User: How does an antibody grip a surface of exposed methionines, small residues and backbone, edged with charged side chains? That is the problem at this site on a type II toxin-antitoxin HicA family toxin from Bradyrhizobium.

The target: MSQIDKLKDSFGDCRGTYRYRDFERLITAMGFAQLRAGKTGGSRRKFMHGMTKSMIFLDEPHDGEMRPAMVRRLQEQLENLGLL

The starting Fv, numbered sequentially along each chain: VH: DVQLQESGPSLVKPSQTLSLTCSVTGDSISIWIWSWIRKFPGNRLEYMGYVNYSGNTNYNPSLKSRISITRDTSKNQYYLDLNSVTTEDTATYYCANSNFDYWGQGTLVTVSA VL: DIVLTQSPATLSVTPGNSVSLSCRASQSVLIFFHWYQQKSHESPRLLIKYISQSESGIPSRFSGSGSGTDFTLSINSVETEDFGMYFCQQAFGTLPTFGGGTKLEIK

The two are predicted to dock like this:
């Protein structure tokens, strides 16, 4: 089982908070790349899947921890894309 | 880790259909994007197309009247069918995952009368 | 189609010297640009992804740079195991395309 498969399982099973860095690693491995960041001080992040052009938008958490509502939304989004 | 293995005939006659299988182990084909690529004599690489997690496909426009990529998730295999081949379709055919960090070993298919 | 033009077609080098390989895209590919190595009788091997990110297990002598339409793969102090074909790839357009390749050979 690859390290990315472990991240996929941990994110898919997550019911609480999740580390932003680990989520970023997961979606980068799935084929998403971060597009240019917003203006200085902004927390909004855009990721585009190079092949499908699917987009993920989120606000990077200040403390590095994604809150449960954000985790649930992104789990649903990835499931709808067939990536979870 | 993930392994991909191409299989199929090494010789196909002109006008026939070239059919290849990619067998995948270490990951499920139902949740990623899975590709076919070929390398012609002279080292030119051509991306042929993919099948995605929903079974939808996207094909190189130069091939789209002749190509079909399908999958069987119960066997963890996906397939290439290339119709009406000519000698110009002689190439080494590769399967690869969506990030192109895992490739099969490649299989040479010669199209000859 | 996004056309990738690699230059030079062949690059002869003495081991220990450094080289740079060029790839130009016909339109911007943002960051969706990758480099591959292919040695005789082997499958392509991903070296550098997203312009400059080294793939796991790739020697540090390989590095990538560039932006938008102009990209460079640099190999510091070429070793004998580095000889072979090098391909650039874009994965931004409707479908990925590859450059024509640069053959790195011993001088």
């Amino acid at each position: 089982m690859s390290q990315i498969d472990k991240l996929k399982d941990s994110f898919g099973d997550c019911r609480g908070t999740y580390r932003y860095r680990d989520f970023e690693r997961l979606i980068t491995a799935m084929g998403f790349a971060q597009l240019r960041a917003g203006k200085t001080g902004g927390s909004r992040r855009k990721f585009m899947h190079g092949m499908t052009k699917s987009m993920i938008f989120l606000d990077e958490p200040h403390d590095g921890e994604m809150r449960p509502a954000m985790v649930r939304r992104l789990q649903e989004q990835l499931e709808n894309l067939g990536l979870l | 880790d993930v392994q991909l293995q191409e299989s199929g005939p090494s010789l196909v006659k002109p006008s026939q259909t070239l059919s290849l299988t990619c067998s995948v182990t270490g990951d499920s084909i139902s949740i990623w994007i899975w590709s076919w690529i070929r390398k012609f004599p002279g080292n030119r690489l051509e991306y042929m197309g993919y099948v995605n997690y929903s079974g939808n496909t996207n094909y190189n426009p130069s091939l789209k009247s002749r190509i079909s990529i399908t999958r069987d998730t119960s066997k963890n295999q996906y397939y290439l069918d290339l119709n009406s081949v000519t000698t110009e379709d002689t190439a080494t055919y590769y399967c690869a995952n969506s990030n192109f960090d895992y490739w099969g070993q490649g299989t040479l298919v010669t199209v000859s009368a | 189609d996004i056309v990738l033009t690699q230059s030079p077609a062949t690059l002869s080098v003495t081991p220990g010297n450094s080289v740079s390989l060029s790839c130009r895209a016909s339109q911007s590919v943002l960051i969706f640009f990758h480099w591959y190595q292919q040695k005789s009788h082997e499958s392509p091997r991903l070296l550098i992804k997203y312009i400059s990110q080294s793939e796991s297990g790739i020697p540090s002598r390989f590095s990538g740079s560039g932006s938008g339409t102009d990209f460079t793969l640099s190999i510091n102090s070429v070793e004998t195991e580095d000889f072979g074909m090098y391909f650039c790839q874009q994965a931004f357009g409707t479908l990925p395309t590859f450059g024509g390749g640069t053959k790195l050979e011993i001088k």

Advisor: Methionines offer flexible nonpolar surface, while exposed backbone can take hydrogen bonds. Initially, both VH and VL touch the target's M51, VL covers its A33, L35 and M48, and VH reaches its K8, M30 and L81. All structures and binding effects here are computed; none is measured.

User: VH W32 rests on target M30, while VH Y53 contacts L81 and G82 and hydrogen-bonds to the L81 backbone. What is your verdict on W32Y with Y53W?

Advisor: Favourable; predicted binding goes up, and this becomes the parent sequence. Y32 touches A29 as well as M30. W53 keeps the backbone bond and lies against H49, G82 and L83. The broader indole may cover this patch better, though either mutation could be responsible.

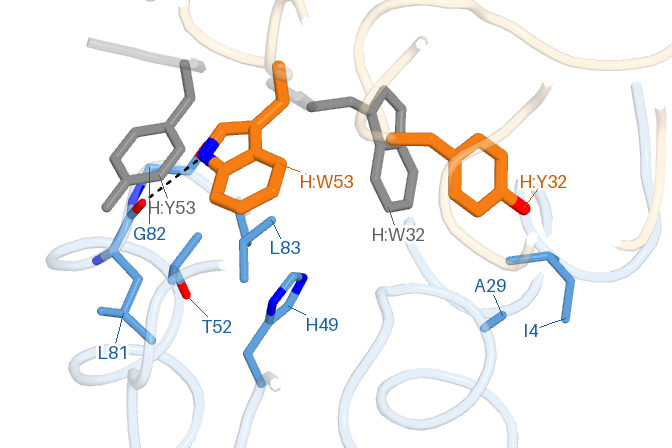
VH Y53W and W32Y near target A29, H49, L81 and L83, with old side chains gray, new ones orange and target residues blue. Each close-up shows one of several predicted models, with close polar atoms joined by dashes; a bond that most other predictions lack is treated as absent in the text.

User: In this parent, VL I31 sits against target L35. Does I31T weaken or strengthen the association?

Advisor: It weakens it greatly in the prediction, leaving no reliable pose. Threonine is shorter and polar, so it probably makes a poor partner for leucine.

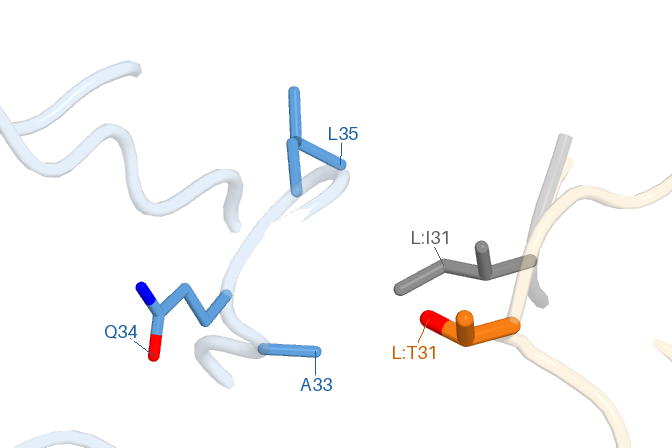
VL I31T beside target A33, Q34 and L35.

User: VH D27 hydrogen-bonds to target S2 near the like-charged D5, and VH I31 leans on K8. Tighter or looser after D27K with I31D?

Advisor: Much looser, as modelled, with no trustworthy placement. The charges look complementary on paper, but losing a hydrogen bond and nonpolar contact may cost more than exposed salt bridges could repay.

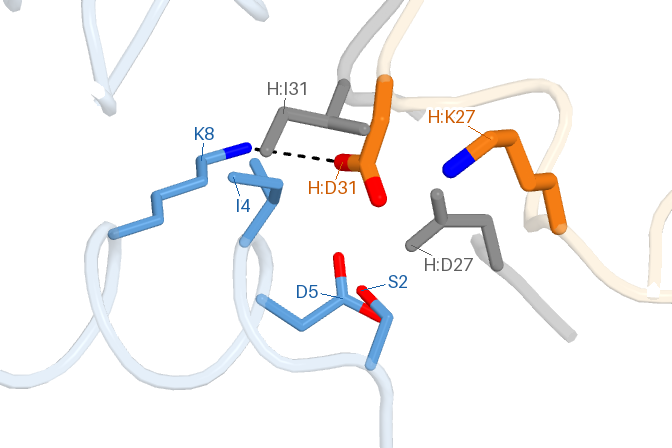
VH I31D and D27K with target S2, I4, D5 and K8.

User: VH G26 grazes target S2, and VL F32 covers A33, L35, M48 and G50. Weaker or stronger with VH G26D and VL F32L?

Advisor: Far weaker, by prediction, and the pose is uncertain. Leucine may not fill the ring's space, although the new aspartate could also hurt.

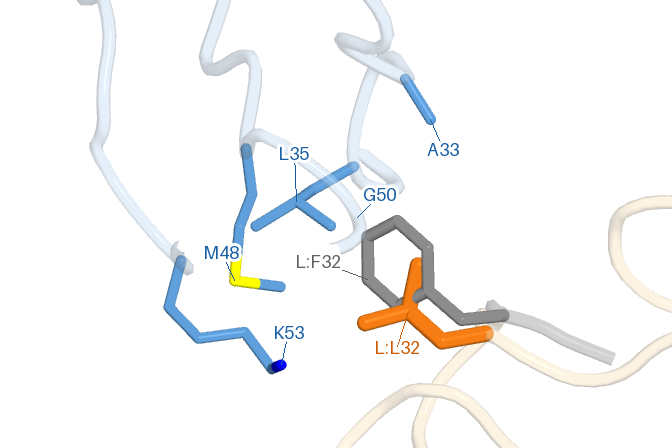
VL F32L among target A33, L35, M48, G50 and K53.

User: VL L30 contacts target M48. Would you expect L30F to help engagement?

Advisor: No, it should hinder it. F30 finds no lasting contact, although VL G93 gains a backbone hydrogen bond to K53. The rigid ring apparently cannot meet M48 as leucine does.

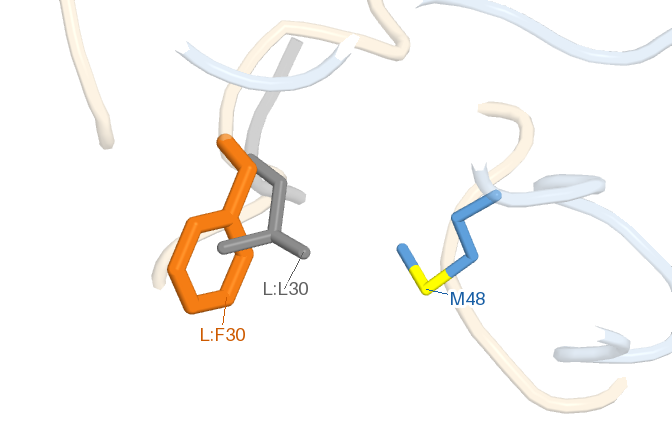
VL L30F beside target M48.

User: VH Y50 lies against target M51, and VL F32 against the patch around M48. Your verdict on VH Y50D with VL F32W?

Advisor: Very unfavourable; computed binding drops and no dependable pose emerges. Aspartate puts charge beside a methionine, and tryptophan may be too bulky; either could explain it.

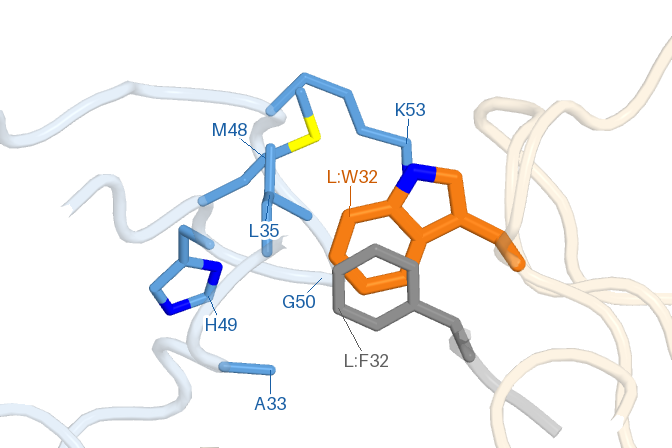
VL F32W near target A33, L35, M48 and G50.

User: VH S98 only brushes target M30 and M51. Does S98T weaken or strengthen the association?

Advisor: It strengthens it in the model, and joins the parent sequence. T98 also brushes G31 and H49. Its extra methyl may fill a small gap or steady CDR-H3.

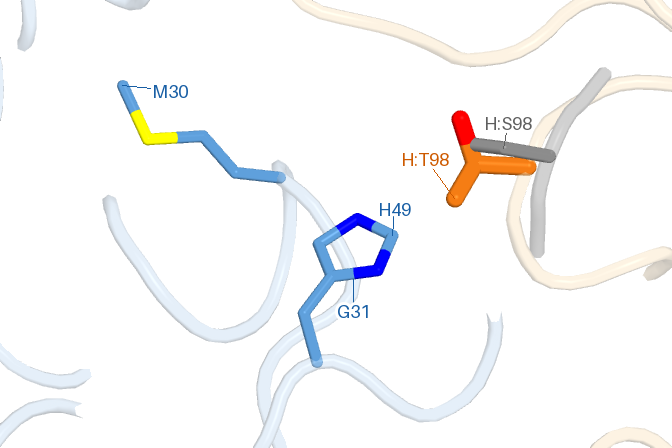
VH S98T near target M30, G31 and H49.

User: VL Y50 rests on target A33. Tighter or looser after VL Y50D?

Advisor: Looser, the prediction says. D50 hardly reaches A33, and VH W53 loses contact with T52, though VH F100 gains M51. A short, charged side chain seems a poor cover for alanine.

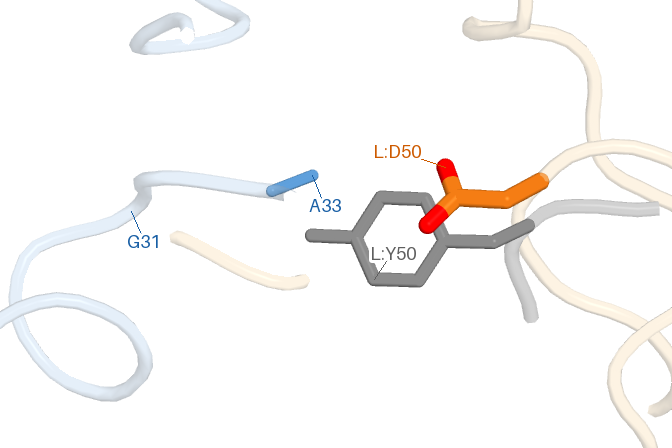
VL Y50D with target G31 and A33.

User: VH N99 now hydrogen-bonds to the target's T28 backbone, and VL F32 touches L35, M48 and G50. Weaker or stronger with VH N99L and VL F32L?

Advisor: Much weaker, as computed. L99 meets G50, but its side chain cannot hydrogen-bond. L32 touches M48 and K53, leaving L35 and G50. Both losses plausibly contribute.

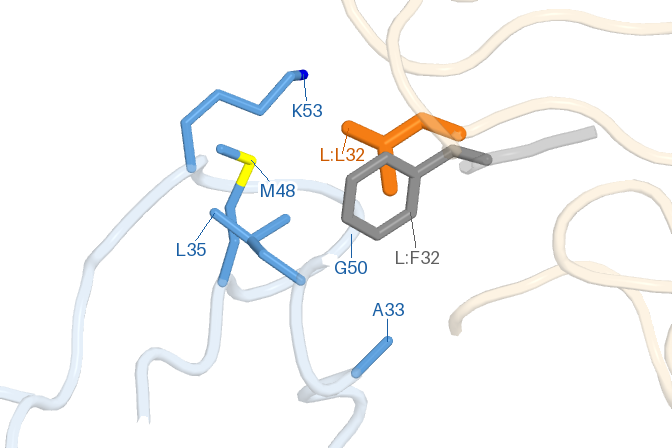
VL F32L against target L35, M48, G50 and K53.

User: VH I31 contacts target K8 and M30, while VH N99 bonds to T28. Would you expect I31W with N99F to help?

Advisor: No, they should hinder engagement badly. W31 keeps K8 but loses M30, and F99 lies on A29 and G31 without the hydrogen bond. Added bulk seemingly cannot replace those interactions.

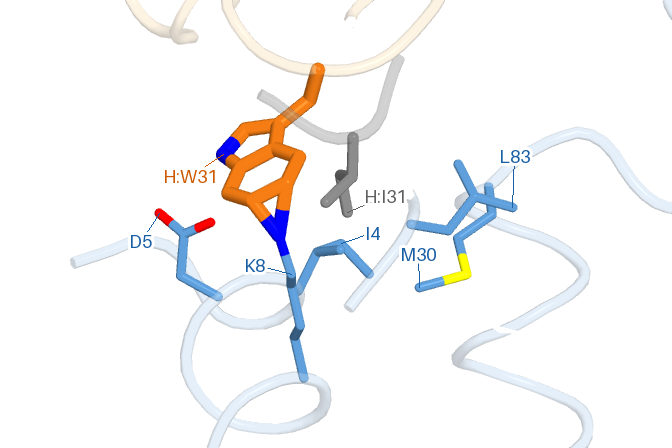
VH I31W near target D5, K8, M30 and L83.

User: VL A91 skims target G50 and M51, near where VL F32 covers L35 and M48. Your verdict on F32S with A91Q?

Advisor: Strongly unfavourable in the prediction, with no credible pose. Serine removes the ring, and glutamine brings a polar group toward methionine, probably spoiling a largely nonpolar fit.

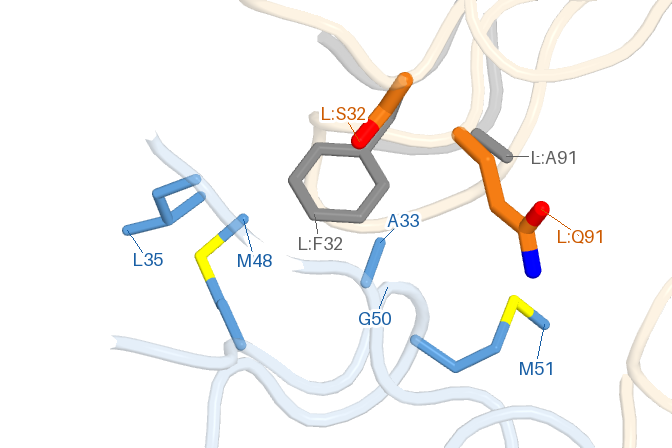
VL F32S and A91Q with target L35, M48, G50 and M51.

User: VL G93 lightly touches target K53, and VL P96 sits on M51. Do G93L and P96G weaken or strengthen the association?

Advisor: They are predicted to weaken it sharply, and the binder's placement is unclear. Glycine and proline both shape loops, so CDR-L3 may lose its conformation along with the proline's contact.

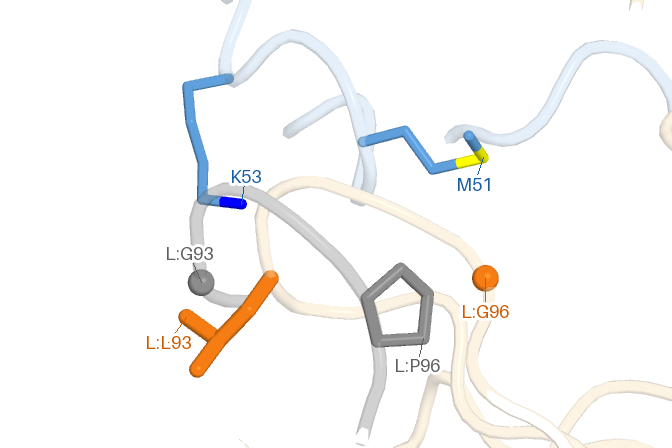
VL G93L and P96G beside target M51 and K53.

User: VH S30 hydrogen-bonds to target K8. Tighter or looser after S30P?

Advisor: Neither, really, in the model, so the parent sequence stays. P30 just grazes D5 and K8, while VL F92 gains M48. The lost bond may be worth little, since water competes for exposed lysines.

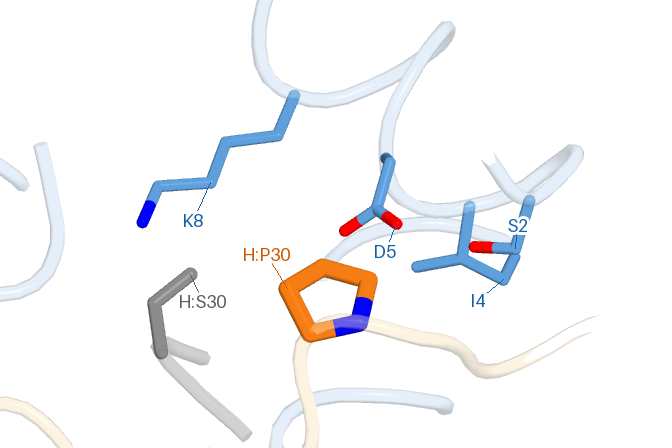
VH S30P near target D5 and K8, with the old binder laid onto the new pose.

User: VH S54 skirts target L81 and G82, and VL A91 skirts G50 and M51. Weaker or stronger with VH S54L and VL A91L?

Advisor: Neither; predicted binding is about level, and the pair is not kept. L54 hardly touches G82, while L91 settles against M51. There seems to be room for leucine there, without a net gain.

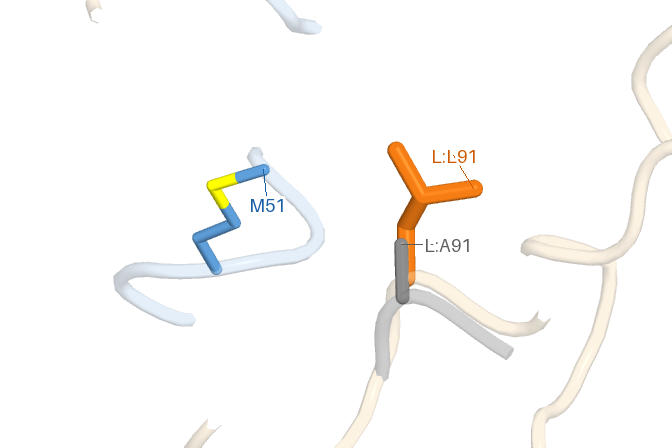
VL A91L beside target M51.

User: VH G26 is just within reach of target S2, and VH I31 touches K8 and M30. Would you expect G26R with I31K to help?

Advisor: No, they should hinder engagement. R26 still only grazes S2. K31 loses M30 and lies against K8, where like charges probably repel.

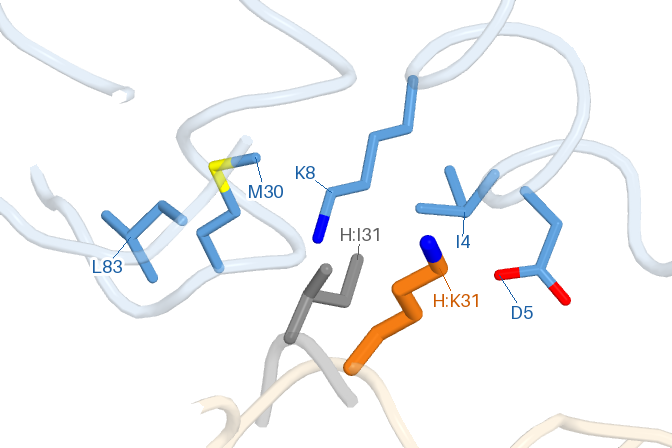
VH I31K near target D5, K8 and M30.

User: VH S30 bonds to target K8, while VH W34 has no consistent target contact. Your verdict on S30T with W34L?

Advisor: Favourable; predicted binding rises, and both enter the parent sequence. T30 merely brushes D5, and L34 stays off the target. VH Y32 gains L83 as VH I31 leaves K8. CDR-H1 may have resettled, but the contacts do not clearly explain the gain.

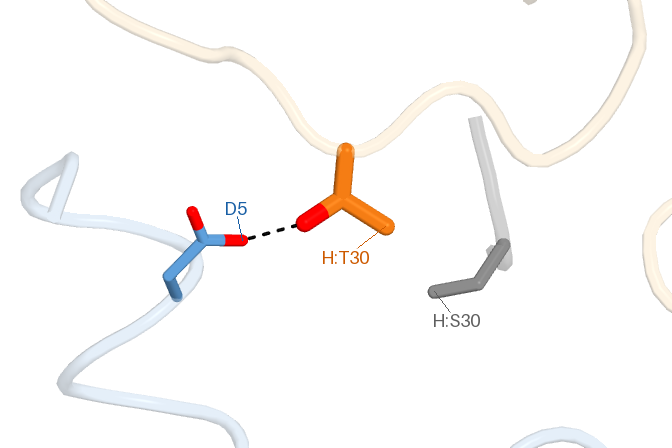
VH S30T beside target D5, with the old binder laid onto the new pose.

User: VH T98 lightly touches target A29, M30, G31 and M51. Does reverting it with T98S weaken or strengthen the association?

Advisor: It weakens it, by prediction. S98 holds no persistent contact, although VH I33 picks up H49. This agrees with the earlier swap and suggests that the methyl group matters.

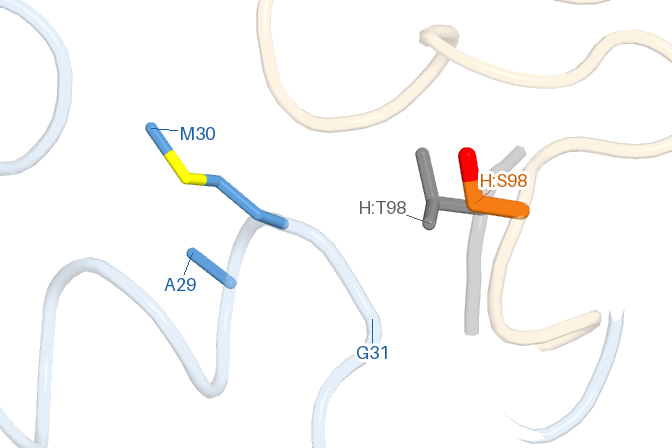
VH T98S near target A29, M30 and G31.

User: VL P96 rests against target M51. Tighter or looser after P96F?

Advisor: Looser, as modelled. F96 still touches M51, so the contacts offer no explanation. Proline's compact ring may suit the loop's shape better.

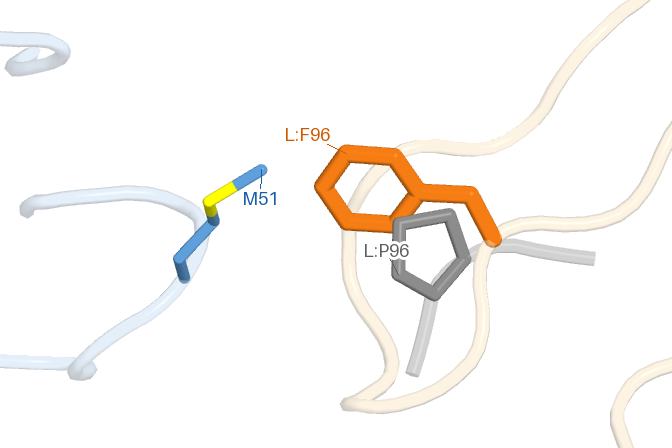
VL P96F beside target M51.

User: Which design comes out best overall?

Advisor: The one carrying VH S30T, W32Y, W34L, Y53W and S98T, with VL unchanged. It is predicted to bind far better than the start, though its modelled interface is only moderately certain.

Its sequence: VH: DVQLQESGPSLVKPSQTLSLTCSVTGDSITIYILSWIRKFPGNRLEYMGYVNWSGNTNYNPSLKSRISITRDTSKNQYYLDLNSVTTEDTATYYCANTNFDYWGQGTLVTVSA VL: DIVLTQSPATLSVTPGNSVSLSCRASQSVLIFFHWYQQKSHESPRLLIKYISQSESGIPSRFSGSGSGTDFTLSINSVETEDFGMYFCQQAFGTLPTFGGGTKLEIK

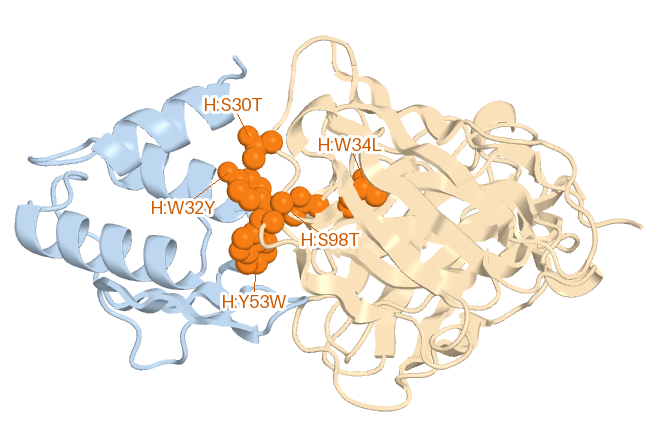
The whole final complex, with the target pale blue, the binder pale orange and side chains that differ from the start as orange spheres.

User: What does this target want from a binder?

Advisor: The predictions favour close-fitting nonpolar cover, with hydrogen bonds to exposed backbone. Target M51 is surrounded by VH I33, VH Y50 and VL P96. The strand residues A33, L35 and M48 suit aliphatic side chains at VL 30 and 31 and aromatic ones at VL 32 and 50. Every variant replacing VL F32 fares much worse, though each carries a second mutation.

On VH, the predictions favour threonine over serine at 98 and, as a pair, Y32 over target M30 and L83 with W53 across H49, T52, G82 and L83. VH W53, VH N99 and VL F92 form the hydrogen bonds to target L81, T28 and K53, respectively. VH S30's bond to K8 looks dispensable.

They disfavour polar or charged replacements on the nonpolar patches, larger rings at VL 30 and 96, and the tested pairs that put charge into CDR-H1 or remove the amide of VH N99.